# Nanobody design against an alphaproteobacterial integrase

The target is an integrase from Alphaproteobacteria, possibly a single domain of it.

Target sequence: MIEIISDLPVSSLRQRMIDEMNMRRFARKTQIDYIRHVERFAYYLGRPPDTATPEDLRQFQIDQRDAGVGLPTMNSIVSALRFFFTRTLDRPDLSRRLYWTCNGCIIASLQSSVRLR

Starting nanobody, numbered sequentially like the target: QVQLQESGGGLVQAGGSLRLSCAASGRTSSITAMGWFRQAPGKEREFVATVMWYFDLTVYADFVKGRFTLSRDNAKNMVYLQMNSLKPEDTAVYYCGASAQRSNFRIAEYYDYWGQGTQVTVSS

All structures and changes in binding described here are computed predictions, not measurements.

## CDR1, CDR2 and the surface around target Pro48

Trial 1 makes the swaps T32Y and W53L in the starting nanobody, and predicted affinity rises. In CDR1, Thr32 has no steady contact, while the longer Tyr32 just reaches target Pro48. In CDR2, Trp53 grazes target Pro9, and Leu53 instead brushes target Val10 and Ser11. The pose shifts: binder Tyr54 gains packing on target Pro49, while binder Phe55 loses that contact and Met52 leaves target Arg47. Since both swapped residues touch only lightly, the benefit may lie in how the loops settle. This design becomes the reference.

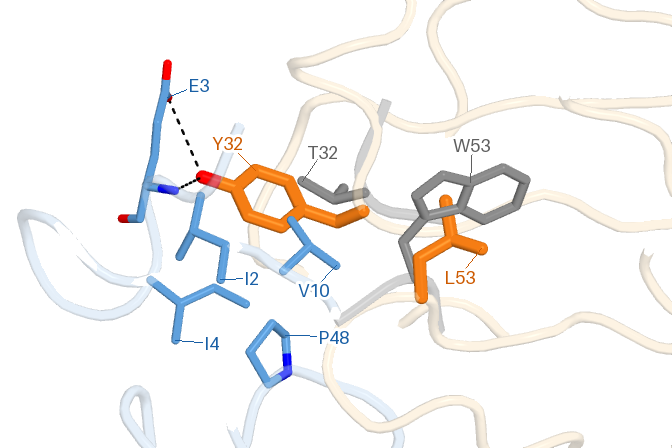
W53L and T32Y with target Ile2, Glu3, Ile4, Val10 and Pro48, showing old side chains in gray, new ones in orange and target residues in blue. Throughout, dashed lines are the polar contacts of just the one model drawn; the discussion ignores those that don't recur across predictions.

Trial 2 combines T28G with S103G and is inferior by the score. In the reference, Thr28 in CDR1 makes no lasting contact, and Ser103 in CDR3 only skims target Gly46 and Arg47. The variant cannot be placed reliably on the target, a result these faint contacts do not explain. The reference stays.

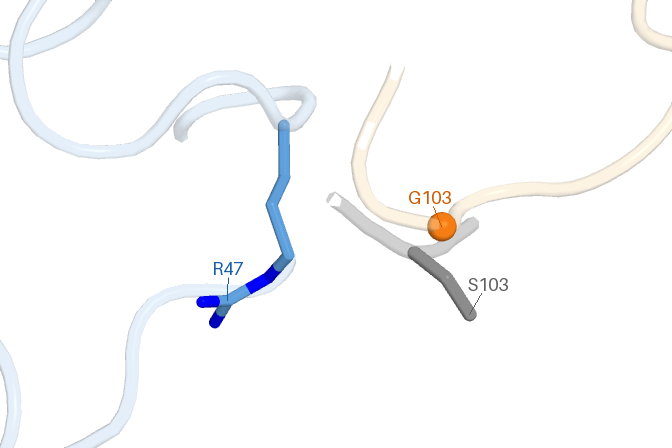
S103G beside target Arg47.

In trial 3, Y54L and S103G together are predicted to destabilize the complex. The swaps remove the Tyr54 ring that lies against target Pro48 and Pro49, along with the small side chain of Ser103. Again no dependable pose emerges, so what Leu54 touches is unknown, and the pair is set aside.

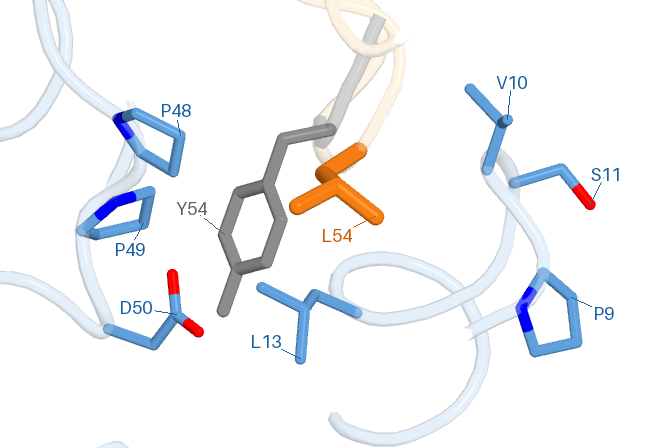
Y54L with target Pro9, Val10, Ser11, Leu13, Pro48, Pro49 and Asp50.

Trial 4 pairs Y54L with A33N, and this time predicted affinity rises. Neither alanine nor asparagine at binder position 33 holds a contact. Where Tyr54 rests on the two prolines, Leu54 packs between target Leu13 and Pro48 and forms a backbone hydrogen bond with Leu13. In the shifted pose, binder Met52 moves from target Ala42 onto Pro48 and Pro49, and binder Asn104 meets target Gly46. Binder Phe55 gives up a hydrogen bond to target Arg14, and Leu57 leaves target Tyr43.

A branched aliphatic side chain plausibly suits this nonpolar spot, but trial 3 shows that leucine's fate depends on the accompanying swap. Both swaps enter the reference.

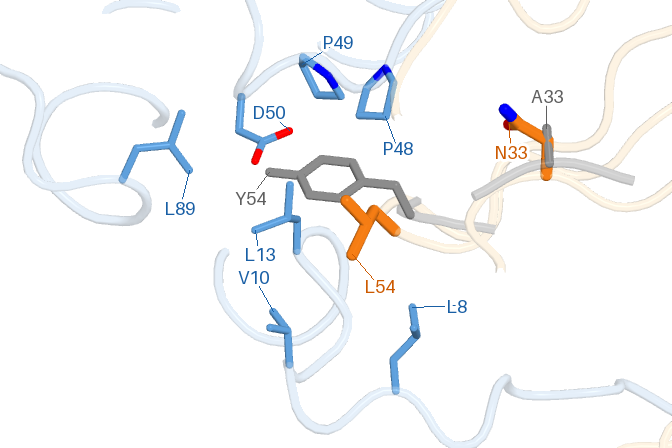
Y54L and A33N with target Leu8, Val10, Leu13, Pro48, Pro49, Asp50 and Leu89.

## CDR3 and the target loop from Gly46 to Pro48

With L54F and S103E in trial 5, predicted affinity falls sharply. Phe54 keeps leucine's hydrogen bond and packing with target Leu13 but loses Pro48. Glu103 also slips away from Pro48 and forms no salt bridge with target Arg47, despite their opposite charges. Nearby, binder Met52, Phe55 and Asn104 lose target Pro49, Phe84 and Gly46, respectively. The larger side chains may keep the loops from seating closely, and neither is retained.

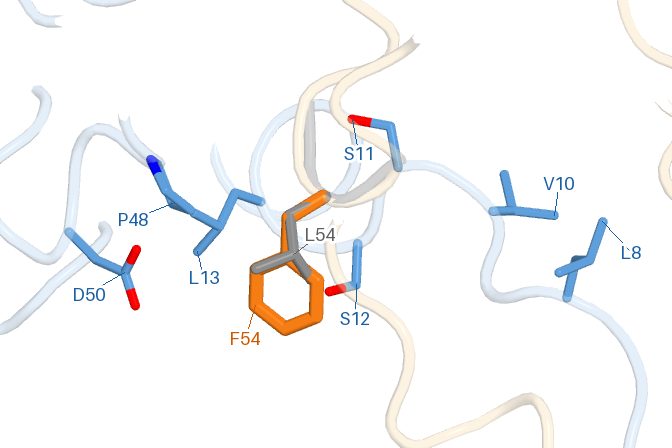
L54F with target Leu8, Val10, Ser11, Ser12, Leu13, Pro48 and Asp50.

Trial 6 introduces S29P and S103G, which are predicted to stabilize the complex. Pro29 gives up the light contacts of Ser29 with target Ser6, Asp7 and Pro9, while Gly103 skims the same target loop as serine. The gains appear elsewhere: binder Phe55 packs on target Ile35, Leu57 returns to target Tyr43, and Phe105 meets target Arg47, although Asn104 leaves target Gly46.

Proline restricts a backbone and glycine frees one, so loop shape may be responsible. S103G also appears in two inferior variants, however, and cannot be called helpful by itself. The reference takes both swaps.

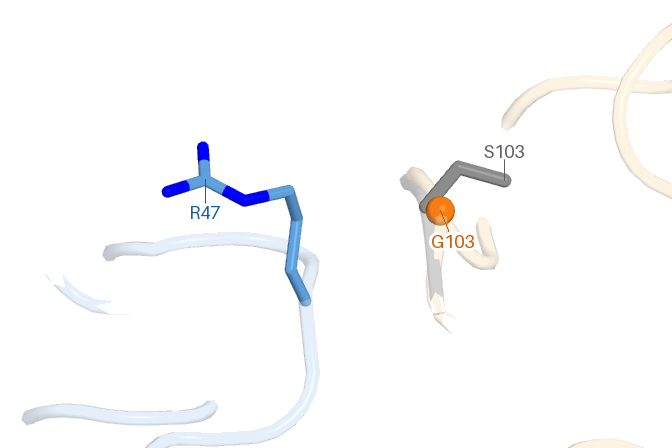
S103G next to target Arg47.

Trial 7 tests R102K with G103L, and the result is far inferior by the score. In the reference, binder Arg102 lies along target Pro48 and Thr51 and forms a salt bridge with Asp50. Lysine preserves that positive charge, whereas leucine adds bulk where Gly103 passes the target loop. Crowding is a possible cause, but the variant has no reliable pose in which to check it. Both swaps are dropped.

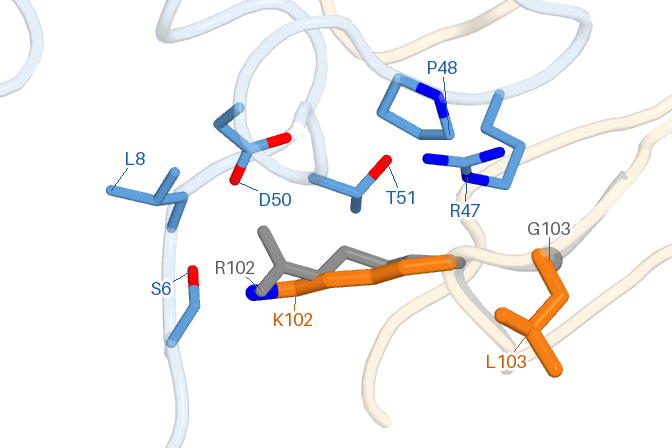
R102K and G103L laid onto the reference pose, with target Ser6, Leu8, Arg47, Pro48, Asp50 and Thr51.

## CDR2 and CDR3 between target Ser11 and Asp50

In trial 8, L53W and L54D bring a large fall in predicted affinity. The reference uses the backbone of Leu53 to hydrogen bond with target Ser11, and that of Leu54 to bond with target Leu13 and Arg14. The variant's placement is uncertain. Aspartate would put a charge where leucine packs on target Leu13 and Pro48, which is probably costly, though the restored tryptophan may contribute. The reference is unchanged.

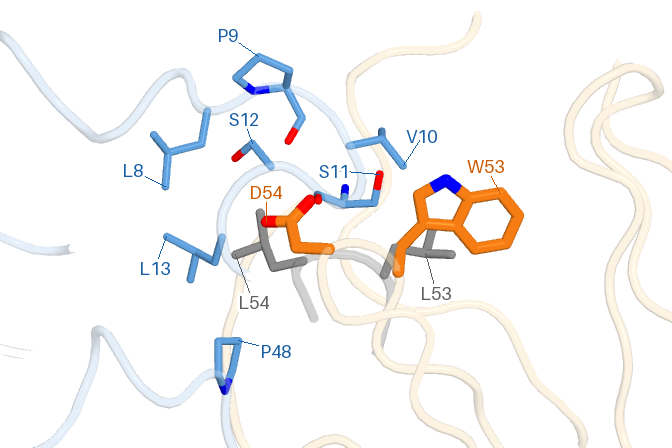
L54D and L53W laid onto the reference pose, with target Leu8, Pro9, Val10, Ser11, Ser12, Leu13 and Pro48.

Trial 9 makes L53K and L57M, leaving predicted affinity about level. Lys53 trades the backbone bond to target Ser11 for a salt bridge with target Asp7. Met57 keeps leucine's packing on target Glu39 and Ala42 but loses Tyr43, which now hydrogen bonds with binder Asp62. Binder Phe55 also picks up target Pro49. The gains and losses may cancel, and an exposed salt bridge often adds little because water already solvates both charges. Neither swap is carried forward.

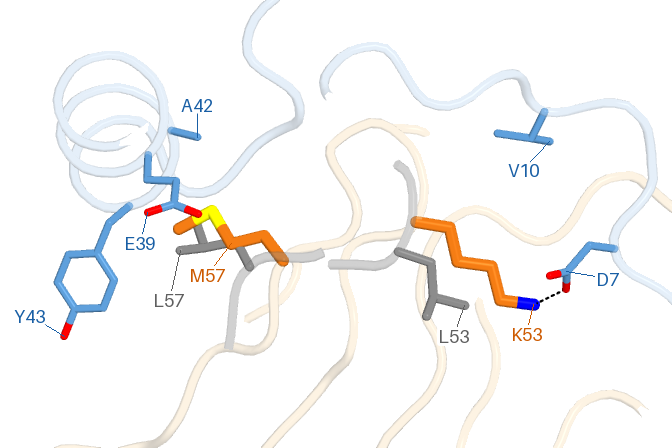
L57M and L53K with target Asp7, Val10, Glu39, Ala42 and Tyr43.

The swaps of trial 10, L53V and G103R, are predicted to destabilize the complex. Val53 lacks the bond to target Ser11 and only grazes Val10. Arg103 brings a positive charge near target Arg47 and no longer touches Pro48. As the pose shifts, binder Met52 gains target Ala42, but Leu57 loses both Ala42 and Tyr43, and binder Phe105 loses Arg47. This is another inferior variant with a long side chain at position 103, suggesting that a small one fits better. The reference holds.

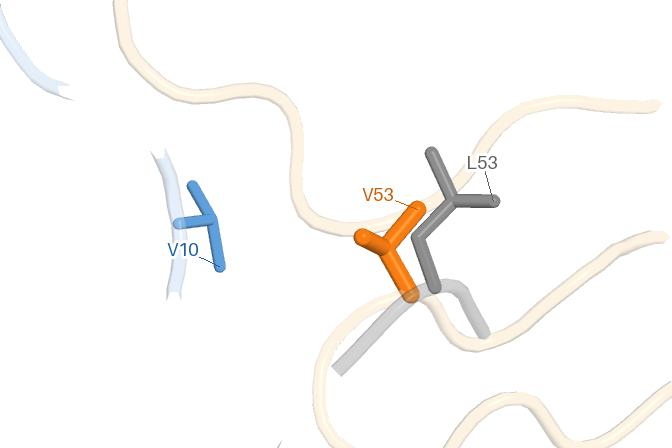
L53V beside target Val10.

Trial 11 combines M52L and R102W, and predicted affinity falls steeply. Flexible Met52 covers target Pro48 and Pro49 in the reference, and branched leucine may not follow the same path. Tryptophan cannot reproduce the salt bridge between Arg102 and target Asp50. Either swap could matter, and with no trustworthy pose the contacts cannot settle which. Both are discarded.

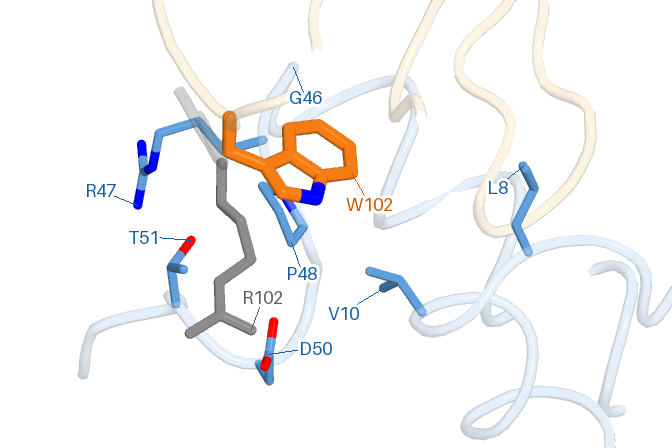
R102W with target Leu8, Val10, Gly46, Arg47, Pro48, Asp50 and Thr51.

Trial 12, with L54V and R106K, is far inferior by the score. Val54 still packs on target Leu13 and Pro48 and adds Leu8, but keeps its backbone bond only to Leu13, losing Arg14. Binder Arg106 hydrogen bonds to the backbone of target Tyr43, whereas Lys106 merely brushes that residue. The pose shifts, and although binder Met52 gains target Arg47, Leu57 leaves target Ala42 and Tyr43, and Arg102 leaves target Pro48. Both swaps preserve chemical class, so reach and shape probably matter here. Neither is kept.

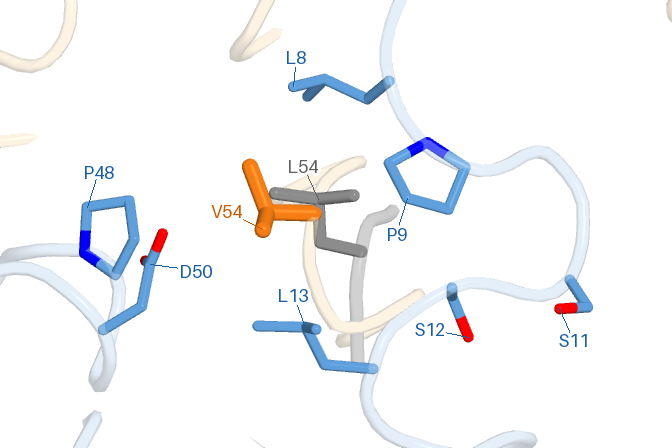
L54V with target Leu8, Pro9, Ser11, Ser12, Leu13, Pro48 and Asp50.

In trial 13, M52F and L54D are predicted to destabilize the complex severely. A rigid ring replaces the methionine lying on target Pro48 and Pro49, and a carboxylate replaces the leucine against target Leu13. No convincing pose is found. The outcome echoes trial 8 and fits a dislike of charge at position 54, although aspartate is accompanied by another swap both times. The reference stands.

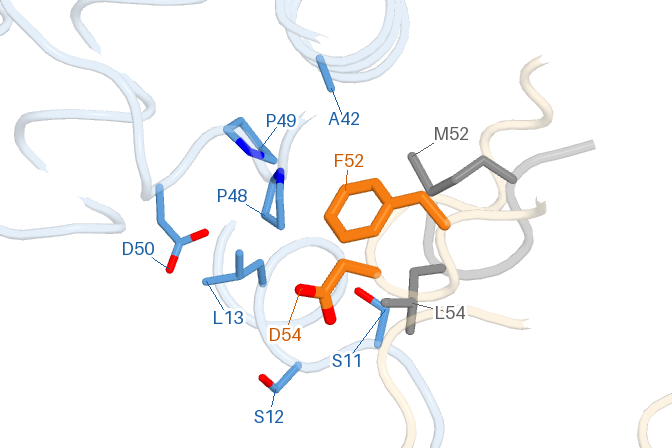
L54D and M52F with target Ser11, Ser12, Leu13, Ala42, Pro48, Pro49 and Asp50.

Trial 14 makes D56S and R102K, with essentially no change in predicted affinity. Ser56, like Asp56, only grazes target Arg14. Lys102 reproduces arginine's packing on target Pro48 and Thr51 and its salt bridge with Asp50. A long, positive side chain of either kind appears to serve, which points to G103L as the likelier cause of the fall in trial 7. The reference keeps Asp56 and Arg102.

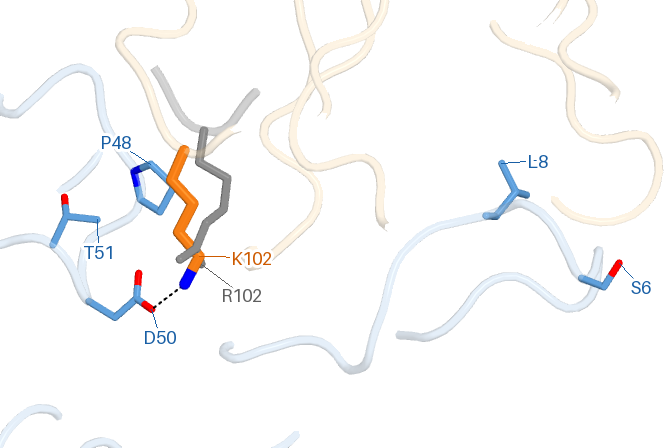
R102K with target Ser6, Leu8, Pro48, Asp50 and Thr51.

With L53V and F55W in trial 15, predicted affinity falls a long way. Val53 loses the bond to target Ser11 and holds no other contact. Binder Phe55 occupies a pocket lined by target Leu13, Arg14, Met17, Ile35, Val38, Glu39 and Phe84, and Trp55 touches all of these plus Pro49. Yet the pose shifts, and binder Leu57 yields target Ala42 to Met52. The larger ring may displace the loop, though L53V also appears in the inferior trial 10. A wider set of contacts need not mean a better fit, and the pair is dropped.

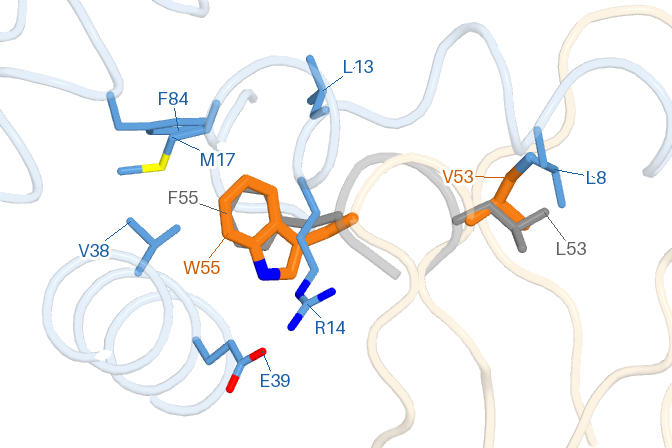
F55W and L53V, with the reference laid onto the new pose, beside target Leu8, Leu13, Arg14, Met17, Val38, Glu39 and Phe84.

## CDR1 and the target's N-terminus

Trial 16 pairs T28G with Q101N and is superior by the score. Gly28 lightly touches target Glu3, where Thr28 has no steady contact. Position 101 in CDR3 stays clear of the target as either glutamine or asparagine, but nearby Asn104 regains its packing on target Gly46. These small changes explain little, and any benefit may come through loop conformation. T28G, part of an inferior pair in trial 2, now joins the reference along with Q101N.

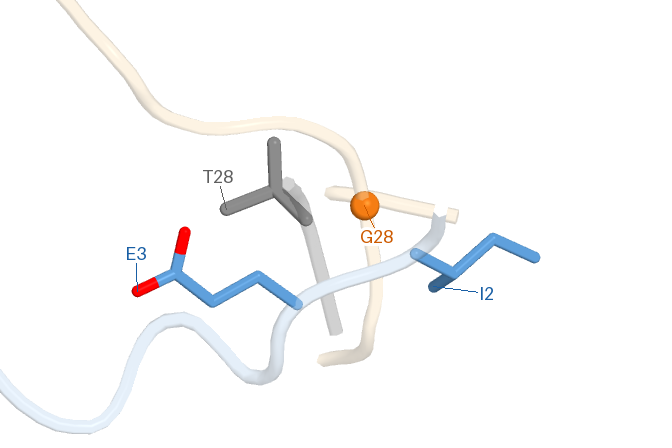
T28G, with the preceding reference laid onto the new pose, near target Ile2 and Glu3.

Trial 17 introduces R27Q and N104Y, and predicted affinity falls markedly. Gln27 loses the faint contact of Arg27 with target Glu3. Tyr104 only skims target Gly46, against which the smaller asparagine packs. The pose shifts, costing binder Leu54 its packing on target Leu13 and Leu57 its packing on target Tyr43. Added bulk in CDR3 or lost charge in CDR1 could each disturb the seating, and neither swap is retained.

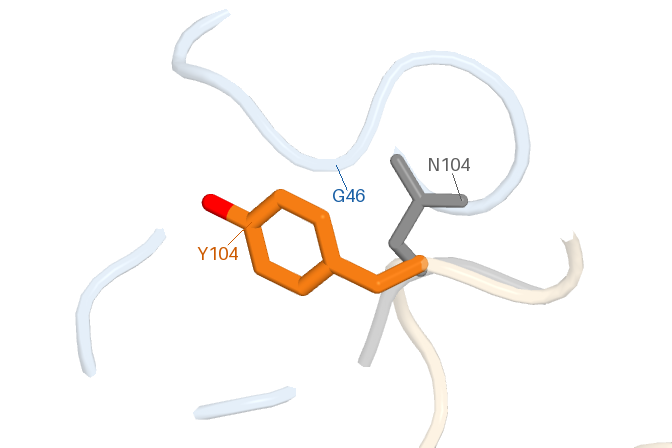
N104Y, with the reference laid onto the new pose, beside target Gly46.

In trial 18, G28T and L54F are predicted to destabilize the complex. Thr28 brushes target Ile4 as well as Glu3. Phe54 extends leucine's packing to target Pro49 and Asp50 but loses the backbone bond with Leu13. Binder Met52 moves from target Pro48 to Arg47, and Leu57 leaves target Ala42 and Tyr43, though binder Phe105 gains Tyr43. As in trial 5, a ring at position 54 coincides with lost packing by its neighbors, suggesting that leucine fits the surrounding loop better. The reference remains.

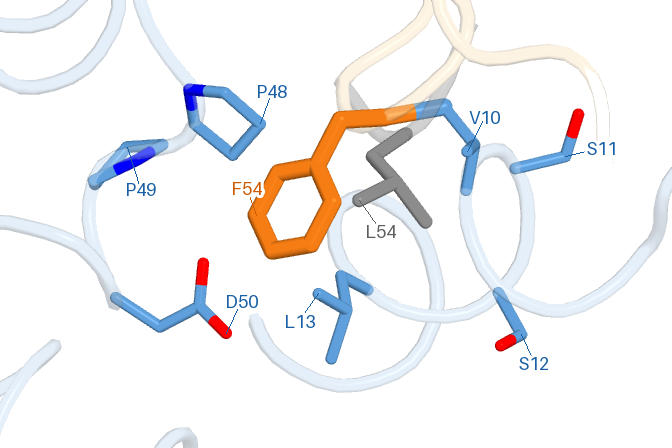
L54F with target Val10, Ser11, Ser12, Leu13, Pro48, Pro49 and Asp50.

## The resulting design

The best design overall comes from trial 16 and carries T28G, S29P, T32Y, A33N, W53L, Y54L, Q101N and S103G. It is far superior to the starting nanobody by the score, and its interface is predicted with confidence.

Final sequence: QVQLQESGGGLVQAGGSLRLSCAASGRGPSIYNMGWFRQAPGKEREFVATVMLLFDLTVYADFVKGRFTLSRDNAKNMVYLQMNSLKPEDTAVYYCGASANRGNFRIAEYYDYWGQGTQVTVSS

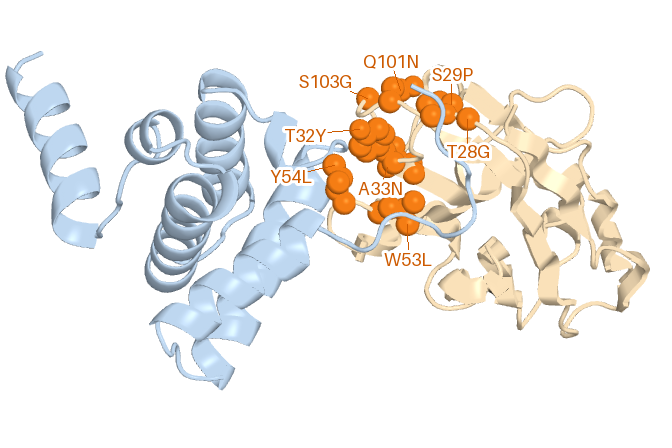
The whole final complex, with the target in pale blue, the binder in pale orange and the side chains that differ from the start as orange spheres.

## What the predictions favor against this target

The predictions favor a nonpolar CDR2 at the center of the interface. Phe55 fills the pocket formed by target Leu13, Arg14, Ile35, Val38, Glu39 and Phe84. Leu54 packs between target Leu13 and Pro48 while bonding to the Leu13 backbone, and flexible Met52 also rests on Pro48. Binder Leu57 and Val59 cover target Tyr43, with Leu57 extending to Glu39 and Ala42. Several inferior variants lose part of this Leu57 packing.

In CDR3, the predictions favor a long, positive side chain at 102, arginine or lysine, to pair with target Asp50. Small residues at 103 and 104 appear to suit the target loop at Gly46 and Arg47, where binder Phe105 packs and forms a backbone bond. Arginine at 106 reaches the backbone of target Tyr43. At the edge, binder Gly26 bonds to the backbone of target Ile5, and binder Ile31 packs against it.

The predictions disfavor variants with aspartate, valine or phenylalanine at 54, valine at 53, tryptophan at 55 or 102, leucine or phenylalanine at 52, lysine at 106, or bulky side chains at 103 and 104. Because every swap is tested in a pair, these preferences remain inferences. Y54L, S103G and T28G each appear in both superior and inferior variants, so a swap is best judged together with the loops around it.